The target is a bacterial protein containing a UPF0033 domain, and the binder is a 116-residue nanobody. Everything here, structures and outcomes alike, is computed rather than measured.

Target sequence: MKVDRELDLRGEVCPFTFVKSKLIIEQMNIGEVLKVILDYYPSVENVPKSMKEEYQEVLAVKQIGENLWEVYIRKAR

Starting nanobody: QVQLQESGGGLVQAGGSLRLSCAASGNTSSIGYMGWYRQAPGKEREFVAGILGGSTYYADSVKGRFTISRDNAKNTVYLQMNSLKPEDTAVYYCAAIPRGQVEEYWGQGTQVTVSS

Modelled complex:
Amino acid sequence: MKVDRELDLRGEVCPFTFVKSKLIIEQMNIGEVLKVILDYYPSVENVPKSMKEEYQEVLAVKQIGENLWEVYIRKAR
Amino acid sequence: QVQLQESGGGLVQAGGSLRLSCAASGNTSSIGYMGWYRQAPGKEREFVAGILGGSTYYADSVKGRFTISRDNAKNTVYLQMNSLKPEDTAVYYCAAIPRGQVEEYWGQGTQVTVSS
């Protein structure tokens, strides 16, 4: 999967995790993919939820290690 | 860049009210998020309230007592604190994040002390 922008949010907790994701994706072009790296479990639910509320497409939520997750979001709108 | 200055802190009795202000200066037209955080002695800094666009967010411990608002014309965010408790005693910090950025800016903090 081609990733157009990467956002490393390790060490961040809510609300900064979904706030920063929202602020970055709003500047991206439709069709581009944002990868968000998270190490705070509540954000694994809250970031996709926030993106869906903004009418973006959540492509995948992947656990890639102990307390390490990647969320892939396509700019749809 | 963005500079943040808090004001409005002080000493207040339990049950009382205070209103904090945070004035932003510098490149303020790009600010997307503004919020309030607090740190009590010996504790980690914790989220209190935030505002992004038309949405507001609150920590559970302050819901129903605190209200965040923003005056875009003055580049100022406010925190109205009602029904104050001794547990609300802390240094209160303002934070801001410009649109398209990941770095937050912090103010110097303002002391709020709630006596019983």

The site is mostly helical, with hydrophobic Pro15, Phe16, Phe18, Val19, Leu23 and Ile24 interspersed with Lys20, Lys22 and Gln27. Nearby are Arg5 and Leu7 on a strand and Glu12 in a loop. Numbering runs sequentially along each chain, not by an antibody scheme. Every replacement is in the nanobody, and the starting design is the current lead as we begin.

The first trial combines L52R in CDR2 with I97R in CDR3. Leu52 rests on the target's Val19, Lys22 and Leu23, and Ile97 on its Phe16, Lys20 and Leu23. The pair makes predicted binding much weaker, and no reliable complex emerges. Two positive charges probably suit this greasy, lysine-flanked patch poorly.

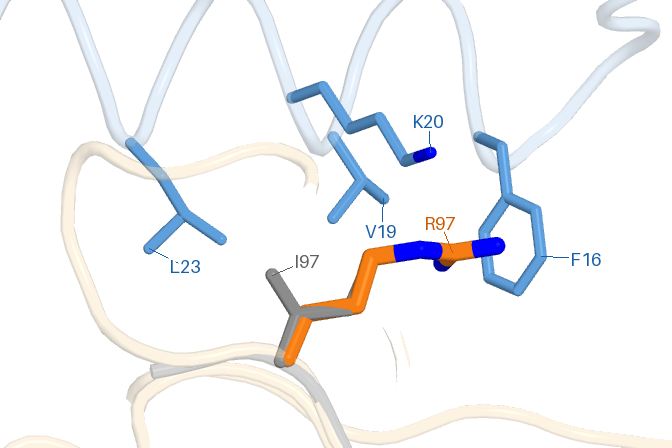
I97R laid onto the earlier pose by Phe16, Val19, Lys20 and Leu23, with the old side chain gray, the new orange and target residues blue. In every panel, a dashed line is a polar contact in that particular model; a bond that most other predictions lack is treated as absent in the text.

Next come P98V and E104L, both in CDR3. Pro98 grazes the target's Leu23, while Glu104 lies against its Phe16 and forms a salt bridge with Lys20, despite the like charge of Glu12 nearby. What these do, basically, is sharply reduce predicted binding. The pose becomes uncertain, plausibly because leucine cannot pair with the lysine.

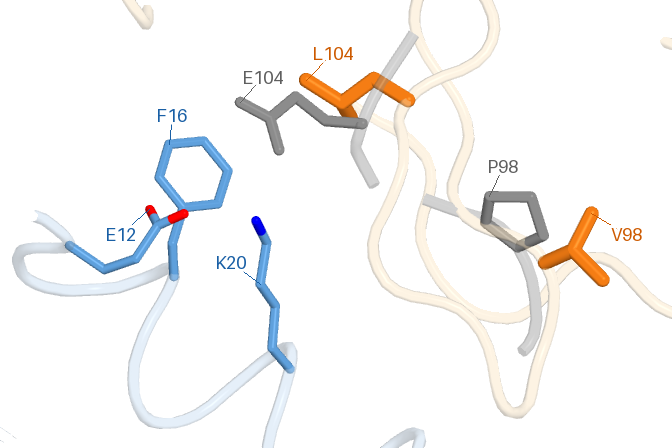
E104L and P98V with the target's Glu12, Phe16 and Lys20.

A95I and P98F alter two CDR3 residues that only brush the target, Ala95 at Phe16 and Pro98 at Leu23. The variant looks like a better binder in the model and becomes the current lead. Both new side chains still make only light contact, but the binder's Val102 and Glu104 now press against the target's Lys20, while framework Trp106 leaves Phe16. The pair may seat the loop better, though neither replacement can be credited alone.

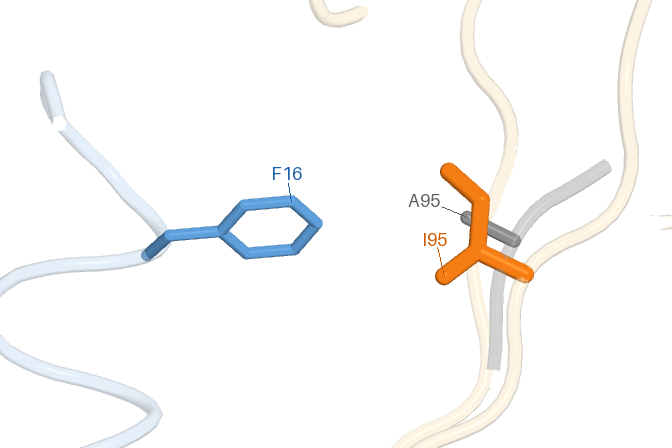
A95I beside the target's Phe16.

Then we have I95F and G100E. Ile95 skims the target's Phe16, and Gly100 makes a backbone-to-backbone hydrogen bond with its Leu23. Benchmarked against the current lead, the variant ranks far lower for predicted binding. Phe95 meets Phe16, and Glu100 and the binder's Arg99 hydrogen-bond to the target's Gln27, but the Leu23 bond goes, as does one from Val102's backbone to Lys20. The loop appears to have shifted unfavorably.

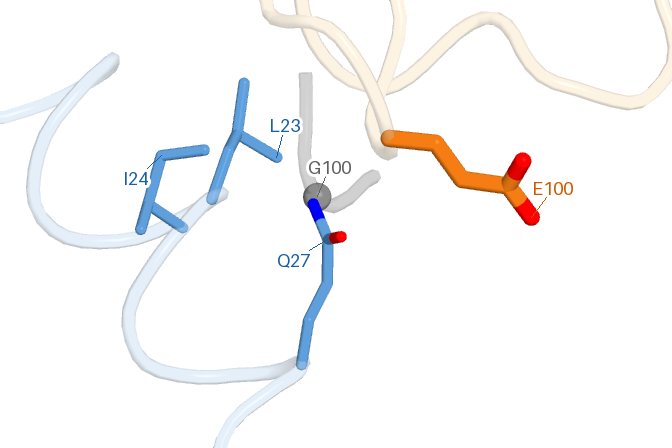
G100E near the target's Leu23, Ile24 and Gln27.

G32S changes a CDR1 glycine at the edge of the target's Leu23, and E104T replaces the glutamate paired with its Lys20. Together they make computed binding much weaker, with no dependable pose. Threonine is short and uncharged, so the lost salt bridge is again a suspect.

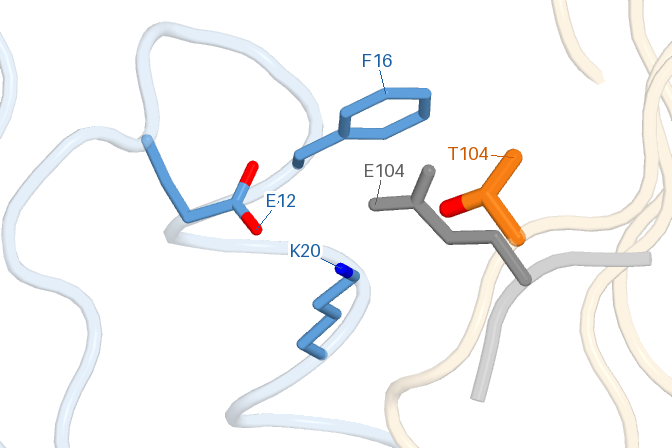
E104T with the target's Glu12, Phe16 and Lys20.

G32N revisits that glycine near Leu23, alongside I97T at the residue spanning the target's Phe16, Lys20 and Leu23. Their effect, basically, is to cut predicted binding severely. The model cannot place the nanobody convincingly. Threonine keeps isoleucine's branching but is smaller and more polar, which likely weakens the hydrophobic contact.

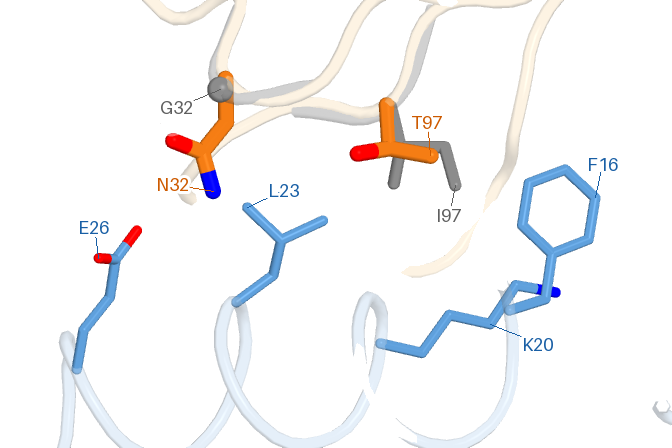
I97T and G32N laid onto the earlier pose, near the target's Phe16, Lys20, Leu23 and Glu26.

The next trial pairs L52P with F98H. In the current lead, Leu52 leans on the target's Lys22 and Leu23, and Phe98 just reaches Leu23. The variant looks like a far worse binder in the prediction. Pro52 contacts only Val19, His98 stays peripheral, and the backbone hydrogen bonds from Gly100 and Val102 both disappear. Proline may lack the reach to cover this stretch of helix.

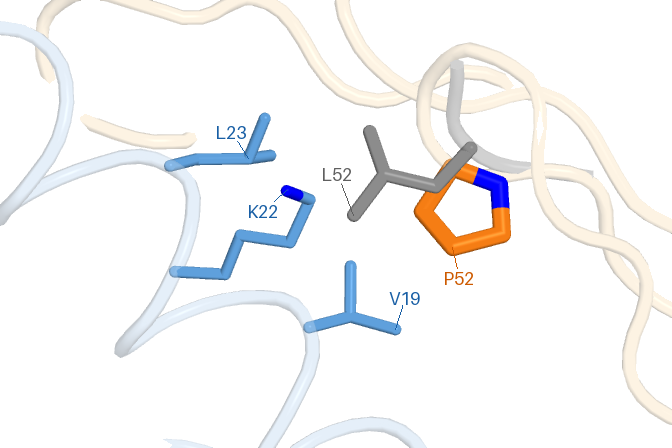
L52P facing the target's Val19, Lys22 and Leu23.

G100V and E104V put valines where the binder hydrogen-bonds to the target's Leu23 and charge-pairs with its Lys20. Against the current lead, this variant ranks far lower for predicted binding. Val104 hardly reaches Lys20, Val102 loses its hydrogen bond there, and the backbones of Arg99 and Val100 bond to the target's Gln27. As with G100E, that new partner seems poor compensation.

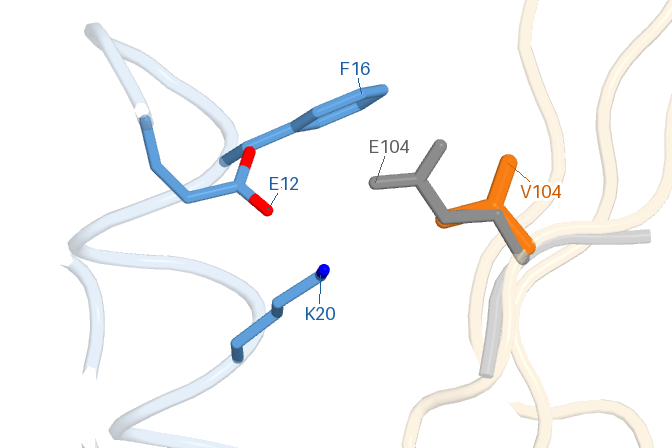
E104V with the target's Glu12, Phe16 and Lys20.

L52I and Y57P both fall in CDR2, where Leu52 touches the target's Lys22 and Leu23 and Tyr57 lies on its Phe18. They make predicted binding stronger, and this design becomes the current lead, retaining Ile95 and Phe98. Ile52 covers Val19 as well as Lys22 and Leu23, whereas Pro57 has no consistent target contact. Isoleucine may fit the helix better, or proline may stiffen the loop; the trial cannot separate the two.

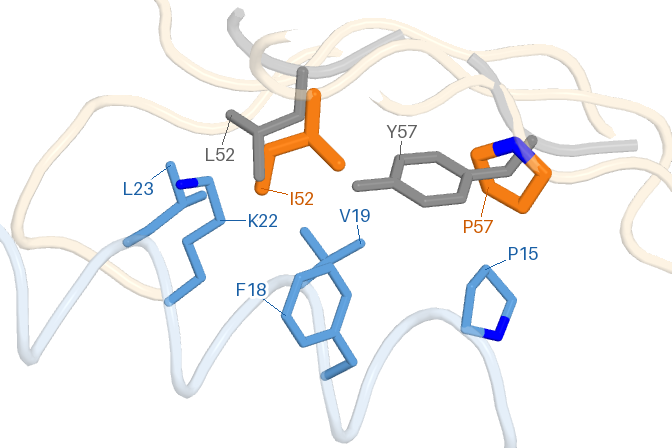
L52I and Y57P with the target's Pro15, Phe18, Val19, Lys22 and Leu23.

Now G32K is combined with P57R. Gly32 only skirts the target's Leu23, and Pro57 stands clear of the surface. What they do, basically, is greatly reduce predicted binding, leaving no trustworthy pose. Lost contacts hardly explain this; added positive charge or altered loop shape might.

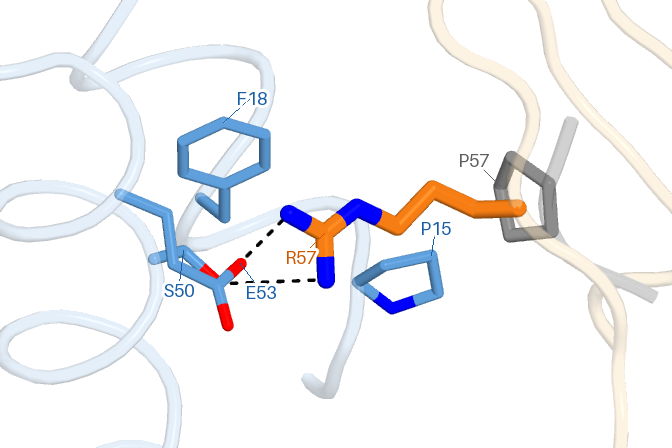
P57R with the target's Pro15, Phe18, Ser50 and Glu53.

I97S and R99K change the isoleucine lying across the target's Phe16, Lys20 and Leu23 and an arginine that brushes its Leu23 and Gln27. The modelled variant looks like a much worse binder, and its placement is unresolved. Lysine preserves the charge, so I suspect mainly serine, which gives up most of the hydrophobic surface.

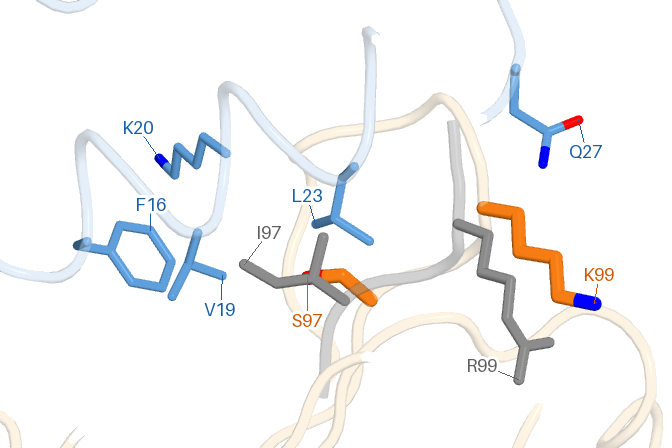
I97S and R99K near the target's Phe16, Val19, Lys20, Leu23 and Gln27.

In CDR1, G32N returns with Y33S. Gly32 borders the target's Leu23, and the Tyr33 ring covers its Phe16 and Val19. Set beside the current lead, the variant ranks far lower for predicted binding, without a credible pose. Removing the ring probably uncovers that patch, although the asparagine could also contribute.

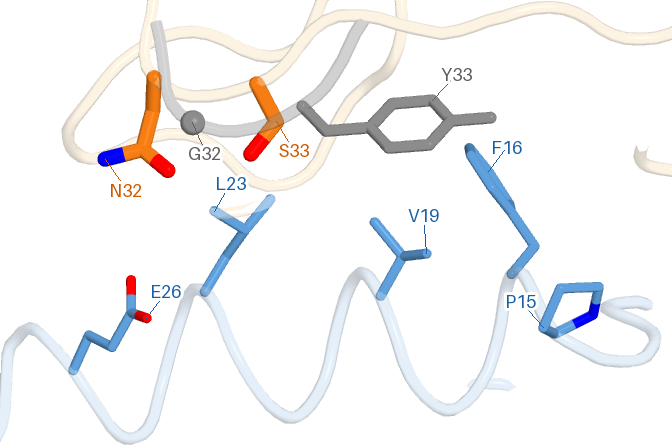
Y33S and G32N by the target's Pro15, Phe16, Val19, Leu23 and Glu26.

G32R and G100P replace two glycines, one grazing the target's Leu23 and the other hydrogen-bonded to its backbone. They make predicted binding far weaker, and the model settles on no clear arrangement. Glycine can adopt backbone angles that other residues resist, which may matter at both positions; proline also lacks an amide hydrogen to donate.

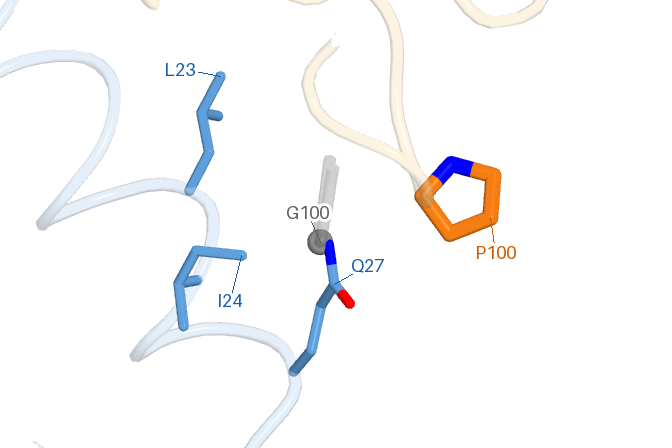
G100P beside the target's Leu23, Ile24 and Gln27.

I97R is tried with G100M, changing both the side chain against the target's Phe16, Lys20 and Leu23 and the glycine bonded to Leu23. The upshot is a steep fall in predicted binding. The nanobody docks differently, with Arg97 against the target's Tyr41 and hydrogen-bonded to Asn67 and the Glu66 backbone, and Met100 at its Pro42 and Glu45. I read this as a sign that the original site no longer accommodates the loop.

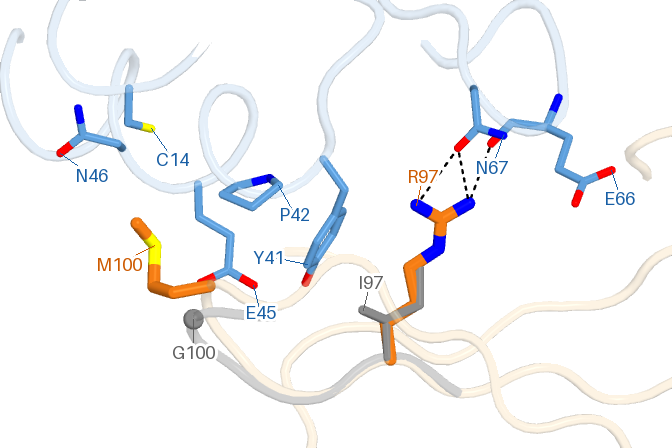
I97R and G100M, with the old binder laid onto the new pose, near the target's Tyr41, Pro42, Glu45, Glu66 and Asn67.

I95Y and E104Y introduce two tyrosines. Ile95 by now sits firmly on the target's Phe16, as does Glu104, which still bridges to Lys20. The variant looks like a far worse binder in the model, with no convincing docking. The rings may crowd Phe16, and the charge pair is forfeited again.

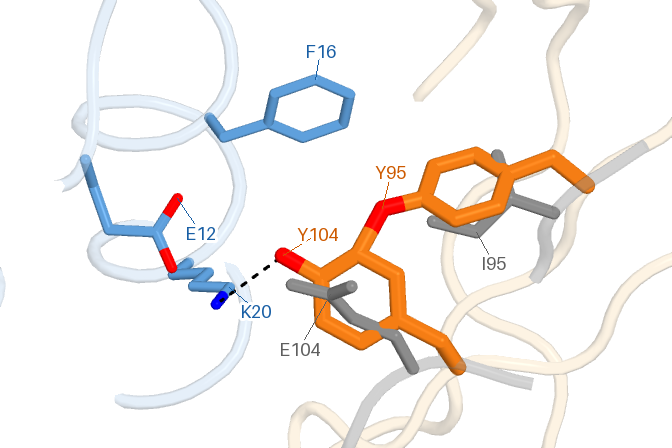
E104Y and I95Y with the target's Glu12, Phe16 and Lys20.

With I97F comes V102E. Ile97 contacts the target's Phe16, Lys20 and Leu23, and Val102 nestles against its Lys20 and Ile24. Benchmarked against the current lead, the variant ranks far lower for predicted binding, and its pose is uncertain. Phenylalanine may be the wrong shape despite being hydrophobic, and glutamate would bring a charge against Ile24.

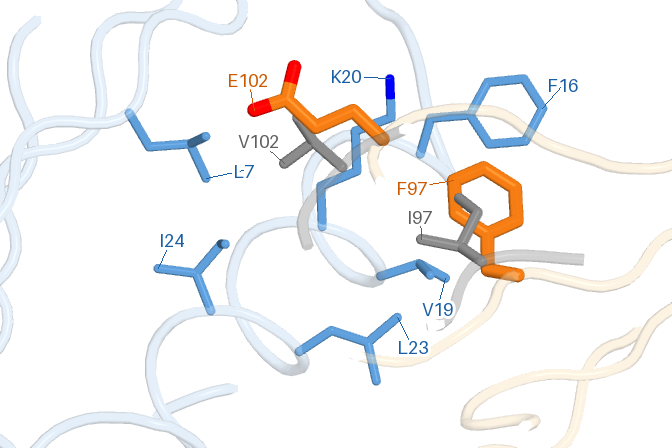
I97F and V102E among the target's Leu7, Phe16, Val19, Lys20, Leu23 and Ile24.

F98Y adds a hydroxyl to the ring that grazes the target's Leu23, while G100N replaces the glycine bonded to that residue. The pair makes predicted binding much weaker. Tyr98 remains marginal, and Asn100 trades the Leu23 bond for a backbone hydrogen bond to the target's Arg5. Losing the glycine's geometry is the likelier cause.

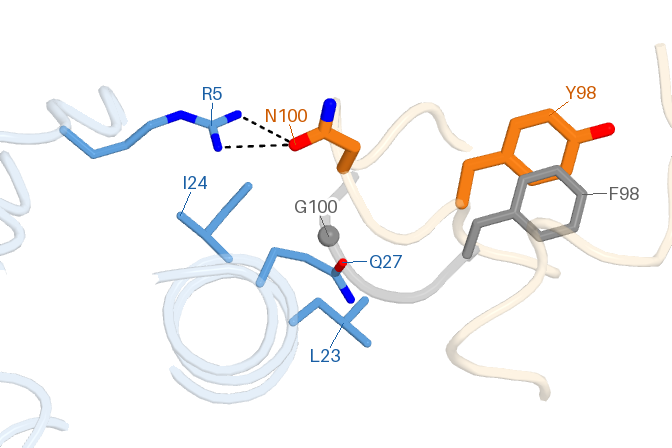
G100N and F98Y with the target's Arg5, Leu23, Ile24 and Gln27.

The best design overall carries L52I, Y57P, A95I and P98F. It is predicted to bind better than the start, with a confidently modelled interface.

Final nanobody: QVQLQESGGGLVQAGGSLRLSCAASGNTSSIGYMGWYRQAPGKEREFVAGIIGGSTPYADSVKGRFTISRDNAKNTVYLQMNSLKPEDTAVYYCIAIFRGQVEEYWGQGTQVTVSS

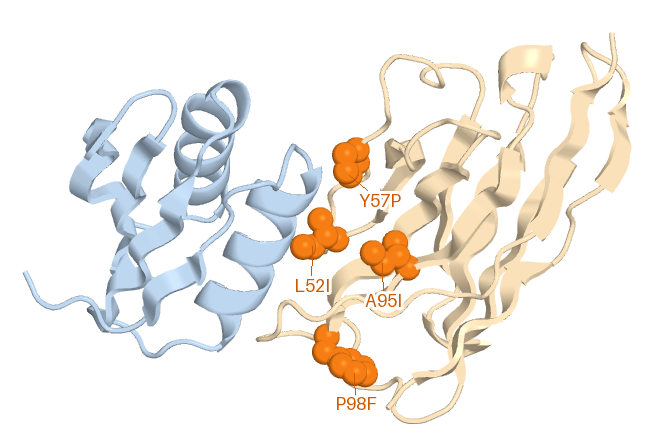
The whole final complex, target pale blue and binder pale orange, with side chains that differ from the start as orange spheres.

For this target, the predictions favor a close hydrophobic fit to the helix. The binder's Tyr33, Ile95, Ile97 and framework Tyr37 gather around the target's Phe16, and framework Phe47 covers its Pro15. Branched aliphatic side chains suit the rest, with Ile52 on the target's Val19, Lys22 and Leu23, Ile97 extending to Leu23, and Val102 on Lys20 and Ile24. Glutamate at 104 supplies the salt bridge to Lys20, and glycine at 100 the backbone bond to Leu23. Gly32, Pro57 and Phe98 belong to the favored design despite little direct contact.

The predictions argue against replacing either glycine, removing the charge at 104, putting aromatic rings at 95 or 97, placing small polar residues at 33 or 97, and adding positive charge near the target's lysines. Because replacements always came in pairs, these preferences are inferences, best supported at binder positions 32, 97, 100 and 104, where several different substitutes all accompany large predicted losses.